User: A glutamate on one strand of the target, a ferric uptake regulator family protein from Priestia, faces arginines and a tyrosine on this nanobody. What surrounds it?

Target: MTQEDYLFYLRKKNYTITSQRKILINYFYNNREKAVSAKKIISNLKKTNKKISFDTIYKNLNLFVNIQILECEKIDGEKHFNLGNPIFKG

Starting nanobody: EVQLVESGGGLVQPGGSLRLSCVGSGRFFNSFNPGWYRQAPGQEPEFLARIFFGGGTLYADSVKGRFTISRDLAKSTVYLQMDYLKPEDTAVYYCNARSFRNGESAWGQGTQVTVSS

Co-folded model of the target and the binder:
């Protein structure tokens, strides 16, 4: 799947393609070799996007897991995220 | 349901290496994230590694740098390369496939790894 495929899927699910959602999808697309913690994501995004709130990041991470754009695993009390398969027919 | 079959366990000397394999049924990578756990006698199961759909990896701190998870999509197989093995790595090692949809897991039968001189 390309980055455009993830954005198309988001719109197909009737969600607005906001700048924050583009930034998140771009981040995961370019960092797909490692699952990353919510703390790491927030730290990196706030360096370049000082306006984005923790609440907005968490809401979008949860949304993306719910619609399978992302998937997560919790270890030692901390969730780690990576790109998922939203076209999964399971 | 997914079926998982582990292989590659055995007896190895400290400092040695083993490669574990886990073959999953069908196209299980489309529905599941494979991973590895281990359990020593009298202890809770310990998470070791996971590989996500997009190819991203996650490791427990206890094995980071010594263990490597990888996969072969064409063979529906996930691997755990274990290097610099220590006696405390002695355990039953389990392949795990965690569903994207609901987070529920399928488990293999386990393979024994014993690290002893």
């Amino acid at each position: 799947m390309t980055q455009e495929d993830y954005l198309f899927y988001l719109r197909k699910k009737n969600y607005t393609i906001t700048s924050q959602r583009k930034i998140l999808i771009n981040y995961f697309y370019n960092n797909r070799e490692k699952a990353v913690s919510a703390k790491k994501i927030i730290s990196n995004l706030k360096k370049t996007n000082k306006k984005i709130s923790f609440d907005t990041i968490y809401k979008n991470l949860n949304l993306f897991v719910n619609i399978q754009i992302l998937e997560c695993e919790k270890i030692d009390g901390e969730k780690h995220f990576n790109l998922g398969n939203p076209i999964f027919k399971g | 349901e997914v079926q998982l079959v582990e292989s590659g366990g055995g007896l190895v000397q400290p400092g040695g290496s083993l490669r574990l394999s886990c073959v999953g049924s069908g196209r299980f990578f489309n529905s599941f994230n494979p991973g590895w756990y281990r359990q020593a006698p009298g202890q809770e199961p310990e998470f070791l590694a996971r590989i996500f759909f997009g190819g991203g990896t996650l490791y427990a701190d206890s094995v980071k740098g010594r263990f490597t998870i990888s996969r072969d999509l064409a063979k529906s197989t996930v691997y755990l390369q274990m290097d610099y093995l220590k006696p405390e790595d002695t355990a039953v090692y389990y392949c795990n496939a965690r569903s994207f949809r609901n987070g529920e897991s399928a488990w293999g039968q386990g393979t024994q790894v014993t690290v002893s001189s």

Expert: That is the target's Glu73, which meets the binder's Arg50, Arg98 and Tyr37. The same strand carries Glu71 and Ile75, and nearby target loops supply Arg32 to Ala35 and Gly84 to Phe88. The binder's CDR2 covers much of this surface, with help from CDR1, CDR3 and the framework. Numbering is sequential along each chain, with no antibody scheme. All structures and binding outcomes here are computational estimates, and none has been measured.

User: Does a candidate with the binder mutations F52L, G54P and R101K hurt or help binding?

Expert: It is predicted to hurt, and has no reliable pose. In the incumbent, the best design so far, binder Phe52 lies against the target's Ala35, Glu71, Cys72 and Asn82. Leucine may fill that space poorly, though the mutations at Gly54, on the fringe, and Arg101, against target Phe88, could also contribute.

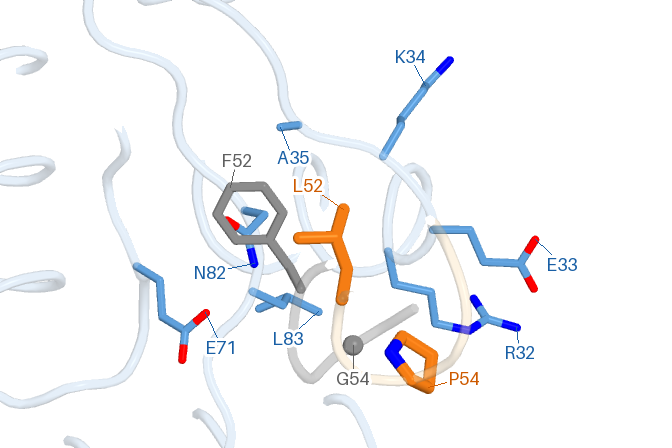
F52L and G54P near target Arg32, Ala35, Glu71 and Asn82, with old side chains gray, new ones orange and target residues blue. The close-ups each come from a single predicted structure, whose polar contacts are dashed; some don't hold up in repeat predictions, and the text doesn't count them.

User: Is G55R with L58K expected to keep, gain or lose binding?

Expert: It is likely to lose binding, with no dependable pose. Binder Gly55 only grazes the target, but Leu58 rests on the target's Ala35, Glu73, Ile75 and His80. A charge may be unwelcome on that partly greasy patch.

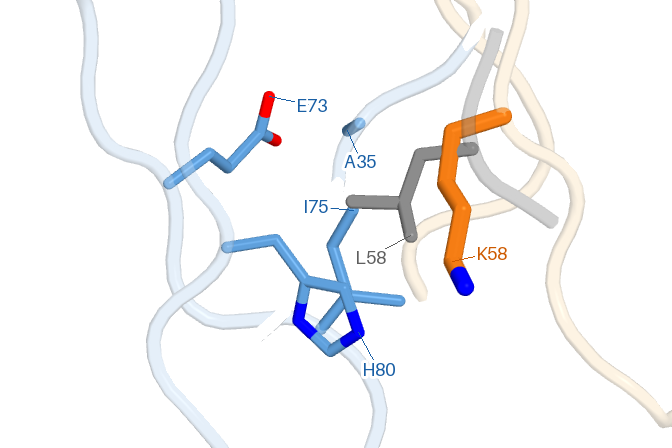
L58K beside target Ala35, Glu73, Ile75 and His80.

User: What do R50G, F52W and G54R do to complex formation?

Expert: It is predicted to be disfavored, and the pose is uncertain. Glycine cannot replace the salt bridge from binder Arg50 to target Glu73, while the larger side chains at 52 and 54 may crowd the interface.

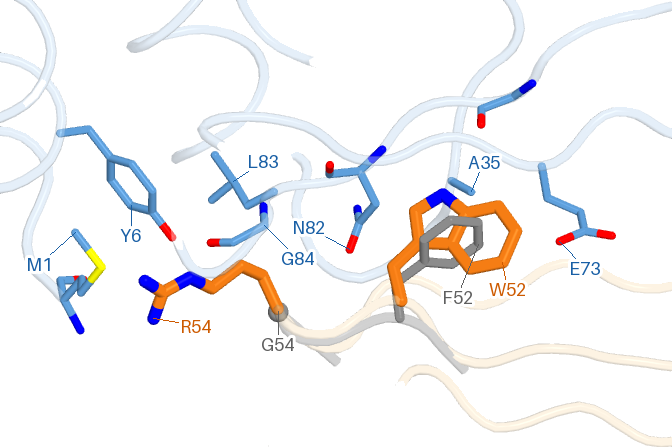
F52W and G54R laid onto the incumbent's pose, near target Tyr6, Ala35, Asn82 and Leu83.

User: How would G54N and L58D change engagement with the target?

Expert: They weaken predicted engagement, leaving no trustworthy pose. Aspartate at binder position 58 removes hydrophobic surface and brings negative charge near target Glu73, a plausible penalty that cannot be separated from G54N.

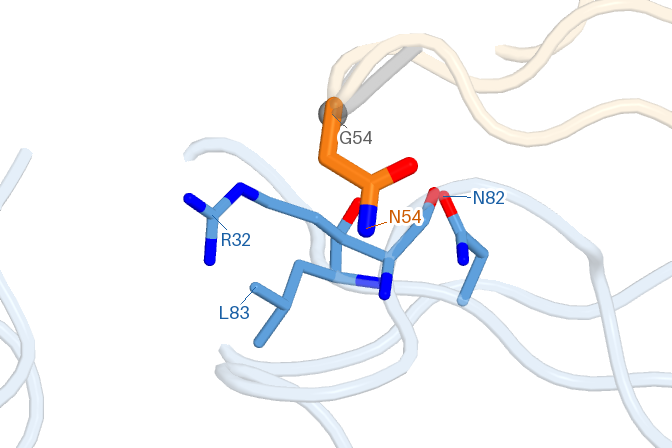
G54N laid onto the incumbent's pose, beside target Arg32, Asn82 and Leu83.

User: Do N33R and S99N compromise binding relative to the incumbent?

Expert: No, they give a large predicted improvement, and both carry forward. Binder Asn33 hydrogen-bonds to target Glu71, whereas Arg33 packs against it and forms a salt bridge. Binder position 99 makes no lasting contact either way, so the new charge pair is the likelier cause. Binder Arg101 also gains hydrogen bonds to the target's Gln68 and Asn85 backbone, although Phe100 leaves target Phe88.

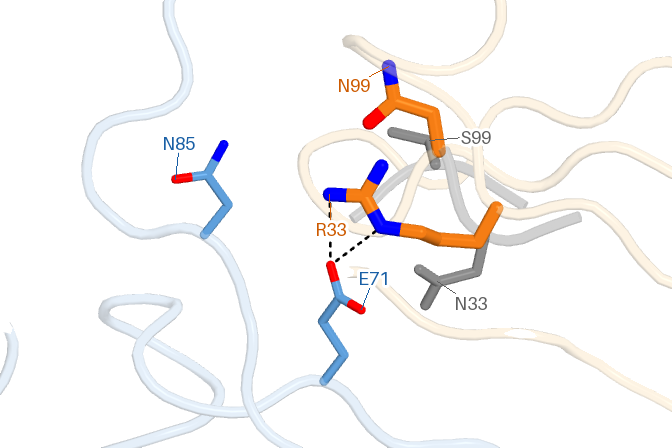
N33R and S99N with target Glu71 and Asn85.

User: Do G55T and R101K hurt or help?

Expert: Neither, by prediction, so the incumbent stays. Binder Thr55 skims the target much as glycine does. Lys101 keeps arginine's hydrogen bonds to the target's Gln68 and Asn85 backbone but loses its packing on Phe88, suggesting that these bonds do not require arginine.

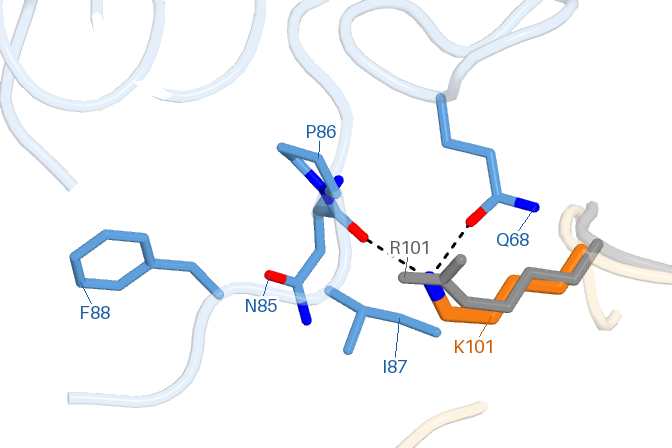
R101K near target Gln68, Asn85 and Phe88.

User: Should N30R with F100Y keep, gain or lose binding?

Expert: It is likely to lose a great deal. Binder position 30 still touches target Phe88. Tyr100 stays on target Glu71 and adds hydrogen bonds to the backbone of Asn85 and Phe88, but binder Arg101 loses its Asn85 bond and Gln68 packing. The new hydroxyl may displace a useful neighbor.

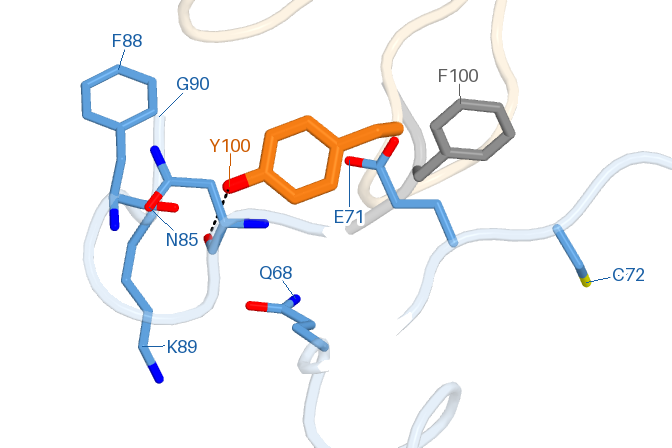
F100Y among target Gln68, Glu71, Asn85 and Phe88.

User: What is the outlook for complex formation with F53N, G56L and L58H?

Expert: It is predicted to be strongly disfavored, with no convincing pose. The binder gives up Phe53, which covers the target's Gly84 and Asn85, and Leu58, which covers Ala35 and Ile75. Leucine at 56 may also be too bulky beside the target's Arg32 loop.

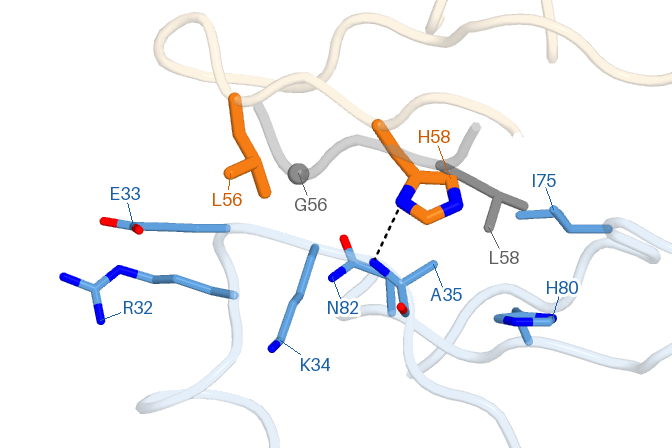
L58H and G56L near target Arg32, Ala35, Ile75 and His80.

User: How would N30Y, R50Y and R98Y alter engagement?

Expert: They sharply weaken it in the prediction. Binder Arg50 and Arg98 both form salt bridges with target Glu73, whereas Tyr50 merely leans on it and Tyr98 loses contact. Binder Arg33 picks up a bridge to Glu73, and Tyr30 adds contacts with the target's Asn85 and Lys89, but these apparently cannot repay the lost charges.

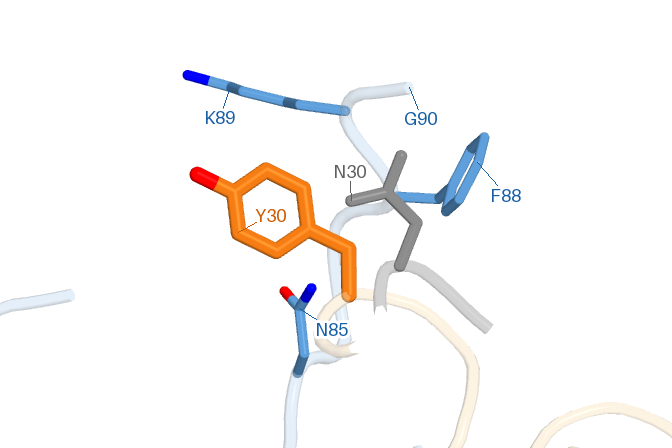
N30Y beside target Asn85, Phe88 and Lys89.

User: Do R33K and F52L compromise binding?

Expert: Yes, the prediction is much worse and the pose unreliable. Lysine keeps the charge of binder Arg33 but lacks its reach and flat guanidinium group for pairing with target Glu71. Leucine again removes the ring at binder position 52, so either could be responsible.

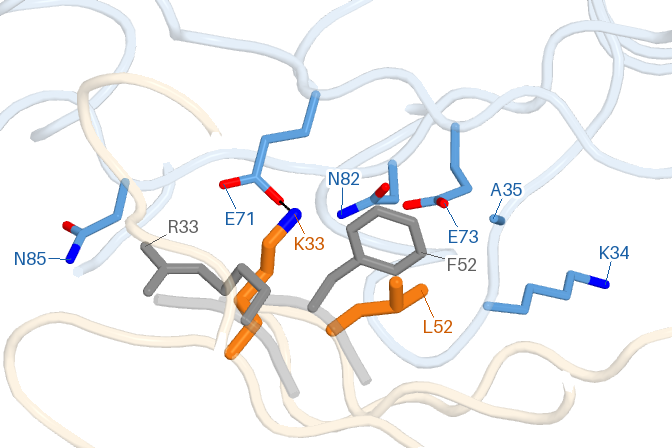
F52L and R33K near target Ala35, Glu71, Glu73 and Asn82.

User: Do R98K, R101N and N102L hurt or help?

Expert: They are predicted to help, and this candidate becomes the incumbent. Binder Lys98 preserves the salt bridge to target Glu73. Asn101 retains arginine's contacts with the target's Gln68, Asn85 and Phe88, and adds a hydrogen bond from its own backbone to Gln68. Leu102 reaches target Phe88, where asparagine has no stable contact. Either addition could explain the gain.

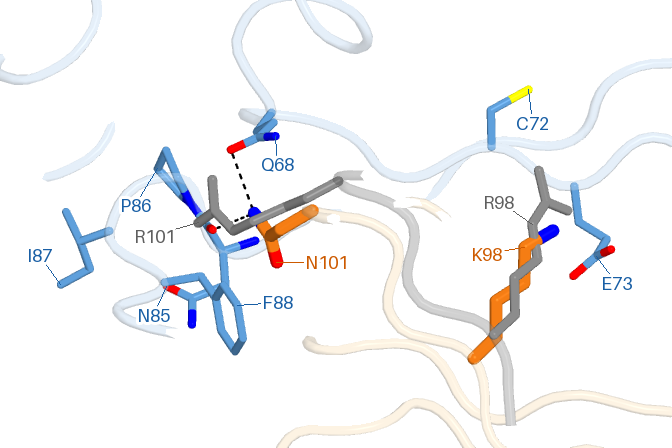
R101N and R98K with target Gln68, Glu73, Asn85 and Phe88.

User: Would F52R, Y59F and F100M keep, gain or lose binding?

Expert: They are likely to lose much of it, and no pose is dependable. Binder Tyr59 only brushes target Ile75, but Phe52 and Phe100 both press on target Glu71. Flexible side chains may replace those rings poorly, even when one offers a complementary charge.

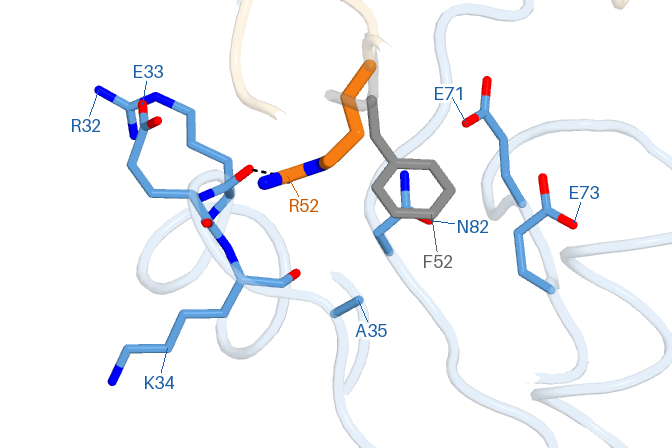
F52R near target Ala35, Glu71, Glu73 and Asn82.

User: How does complex formation fare with R33Y, G56V and N101S?

Expert: It is predicted to be heavily disfavored, without a settled pose. Binder Tyr33 cannot form a salt bridge with target Glu71. Valine may disturb the backbone hydrogen bond between binder Gly56 and target Arg32, and serine may be too short for the contacts of binder Asn101.

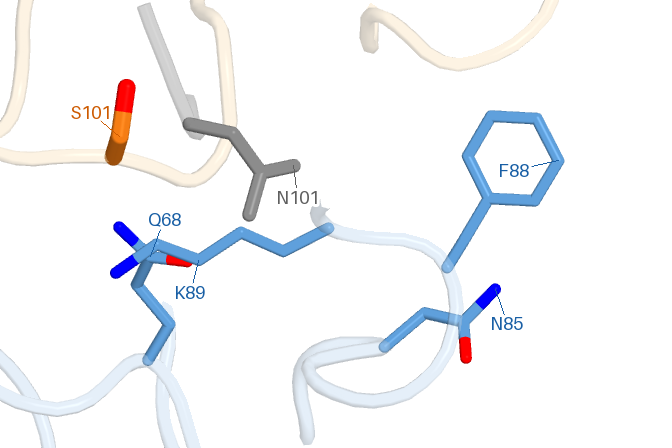
N101S near target Gln68, Asn85 and Phe88.

User: What would G55L, F100V and L102S do to engagement?

Expert: Modelled engagement weakens greatly. Binder Leu55 remains marginal, Val100 scarcely reaches target Glu71, and Ser102 lets go of target Phe88. Binder Asn101 also loses its backbone bond to target Gln68. Shrinking these CDR3 side chains plausibly loosens the loop's fit.

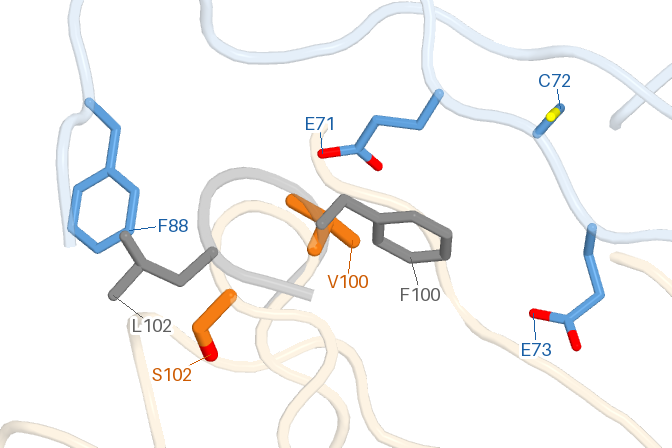
F100V and L102S near target Glu71, Glu73 and Phe88.

User: Do F53L, L58I and Y59H compromise binding?

Expert: Yes, severely, according to the prediction. Binder Leu53 touches target Glu71 but abandons the Leu83 to Asn85 stretch that phenylalanine covers. Ile58 loses target Glu73, His59 slips off target Ile75, and binder Asn101 loses its bond to target Asn85. Hydrophobicity alone seems insufficient without the matching shape.

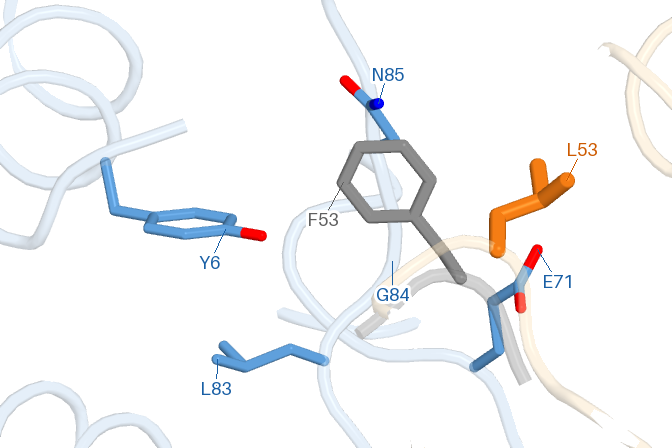
F53L near target Glu71, Leu83, Gly84 and Asn85.

User: Do F28D, F32Y and G54P hurt or help?

Expert: They help in the prediction, and all pass into the new incumbent. Binder Pro54 packs against the target's Arg32, Asn82 and Leu83, which glycine only grazes, and may stiffen CDR2. Binder Asp28 drops a contact with target Gly90, Tyr32 stays clear of the target, and Phe53 and Asn101 each lose a backbone hydrogen bond. Proline is the likeliest contributor, which suggests that its earlier showing reflects F52L, but it is never tested alone.

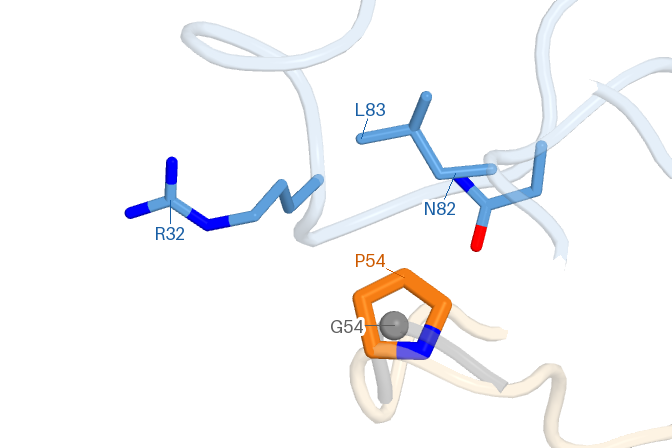
G54P beside target Arg32, Asn82 and Leu83.

User: Is the candidate with R33K, T57Y and N101H expected to keep, gain or lose binding?

Expert: It is likely to lose heavily, with no credible pose. Lysine again replaces the binder arginine paired with target Glu71. Binder Thr57 bonds backbone to backbone with the target's Glu33 and Ala35, an arrangement tyrosine might disturb, while His101 may fit poorly against target Gln68.

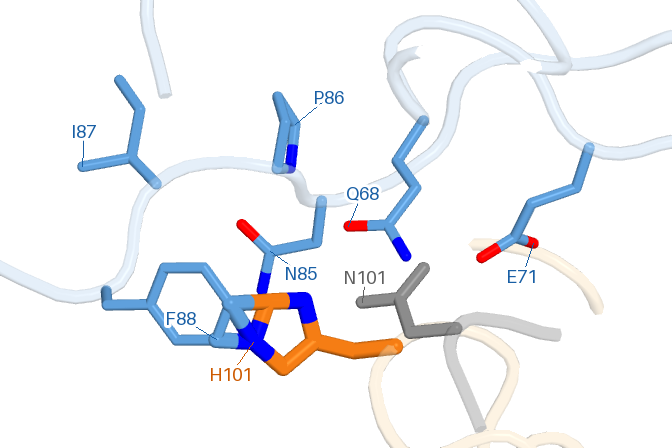
N101H near target Gln68, Glu71, Asn85 and Phe88.

User: What do G55I and F100W mean for complex formation?

Expert: It is predicted to be strongly disfavored. Binder Ile55 now packs on target Glu33, and Trp100 keeps target Glu71 while adding a backbone bond to Gln68. Binder Pro54, however, pulls away from the target's Asn82 and Leu83. Extra bulk may shift CDR2, but with other contacts gained too, the size of the drop is unexplained.

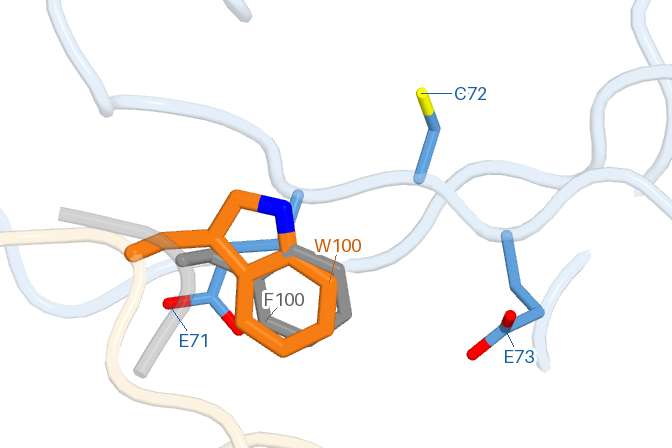
F100W beside target Glu71, Cys72 and Glu73.

User: How would F52H, F53L and F100L change engagement?

Expert: They greatly weaken predicted engagement and leave the pose unresolved. The binder loses the phenylalanines covering the target's Ala35, Glu71, Asn82, Gly84 and Asn85. Histidine is smaller and more polar, and leucine lacks a flat face, so the fit probably suffers.

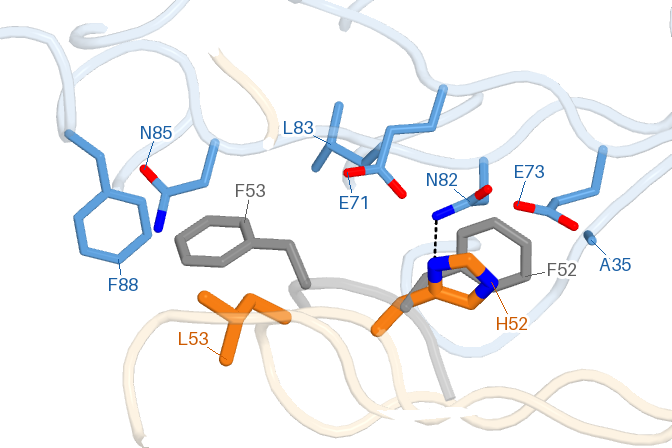
F52H and F53L near target Ala35, Glu71, Asn82 and Asn85.

User: Which design is best overall?

Expert: The one carrying F28D, F32Y, N33R, G54P, R98K, S99N, R101N and N102L. Its predicted binding is far better than the starting nanobody's, and its modelled interface is confident.

Final nanobody: EVQLVESGGGLVQPGGSLRLSCVGSGRDFNSYRPGWYRQAPGQEPEFLARIFFPGGTLYADSVKGRFTISRDLAKSTVYLQMDYLKPEDTAVYYCNAKNFNLGESAWGQGTQVTVSS

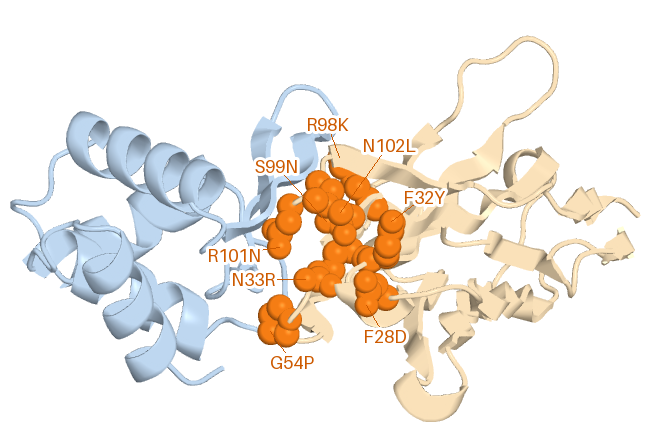
The whole final complex, with the target pale blue, the binder pale orange and side chains that differ from the start as orange spheres.

User: What does this target want from a binder?

Expert: The predictions favor positive charges facing the target's exposed glutamates: binder Arg33 for Glu71, and Arg50 with lysine or arginine at 98 for Glu73. Around them, they favor binder Phe52 over target Ala35, Glu71 and Asn82, Phe53 over Gly84 and Asn85, Leu58 over Ala35 and Ile75, and Phe100 against Glu71.

At the edges, binder Pro54 suits the target's Arg32, Asn82 and Leu83, while Gly56 and Thr57 pair with the backbone of the Arg32 to Ala35 loop. Binder position 101 suits a hydrogen-bond donor that reaches target Gln68 and Asn85, such as asparagine, arginine or lysine.

The predictions argue against removing those charges, using lysine at binder position 33, replacing the phenylalanines at 52, 53 or 100, putting polar groups at 58, or adding large side chains at 55 to 57. Since every candidate combines mutations, each of these preferences remains an inference.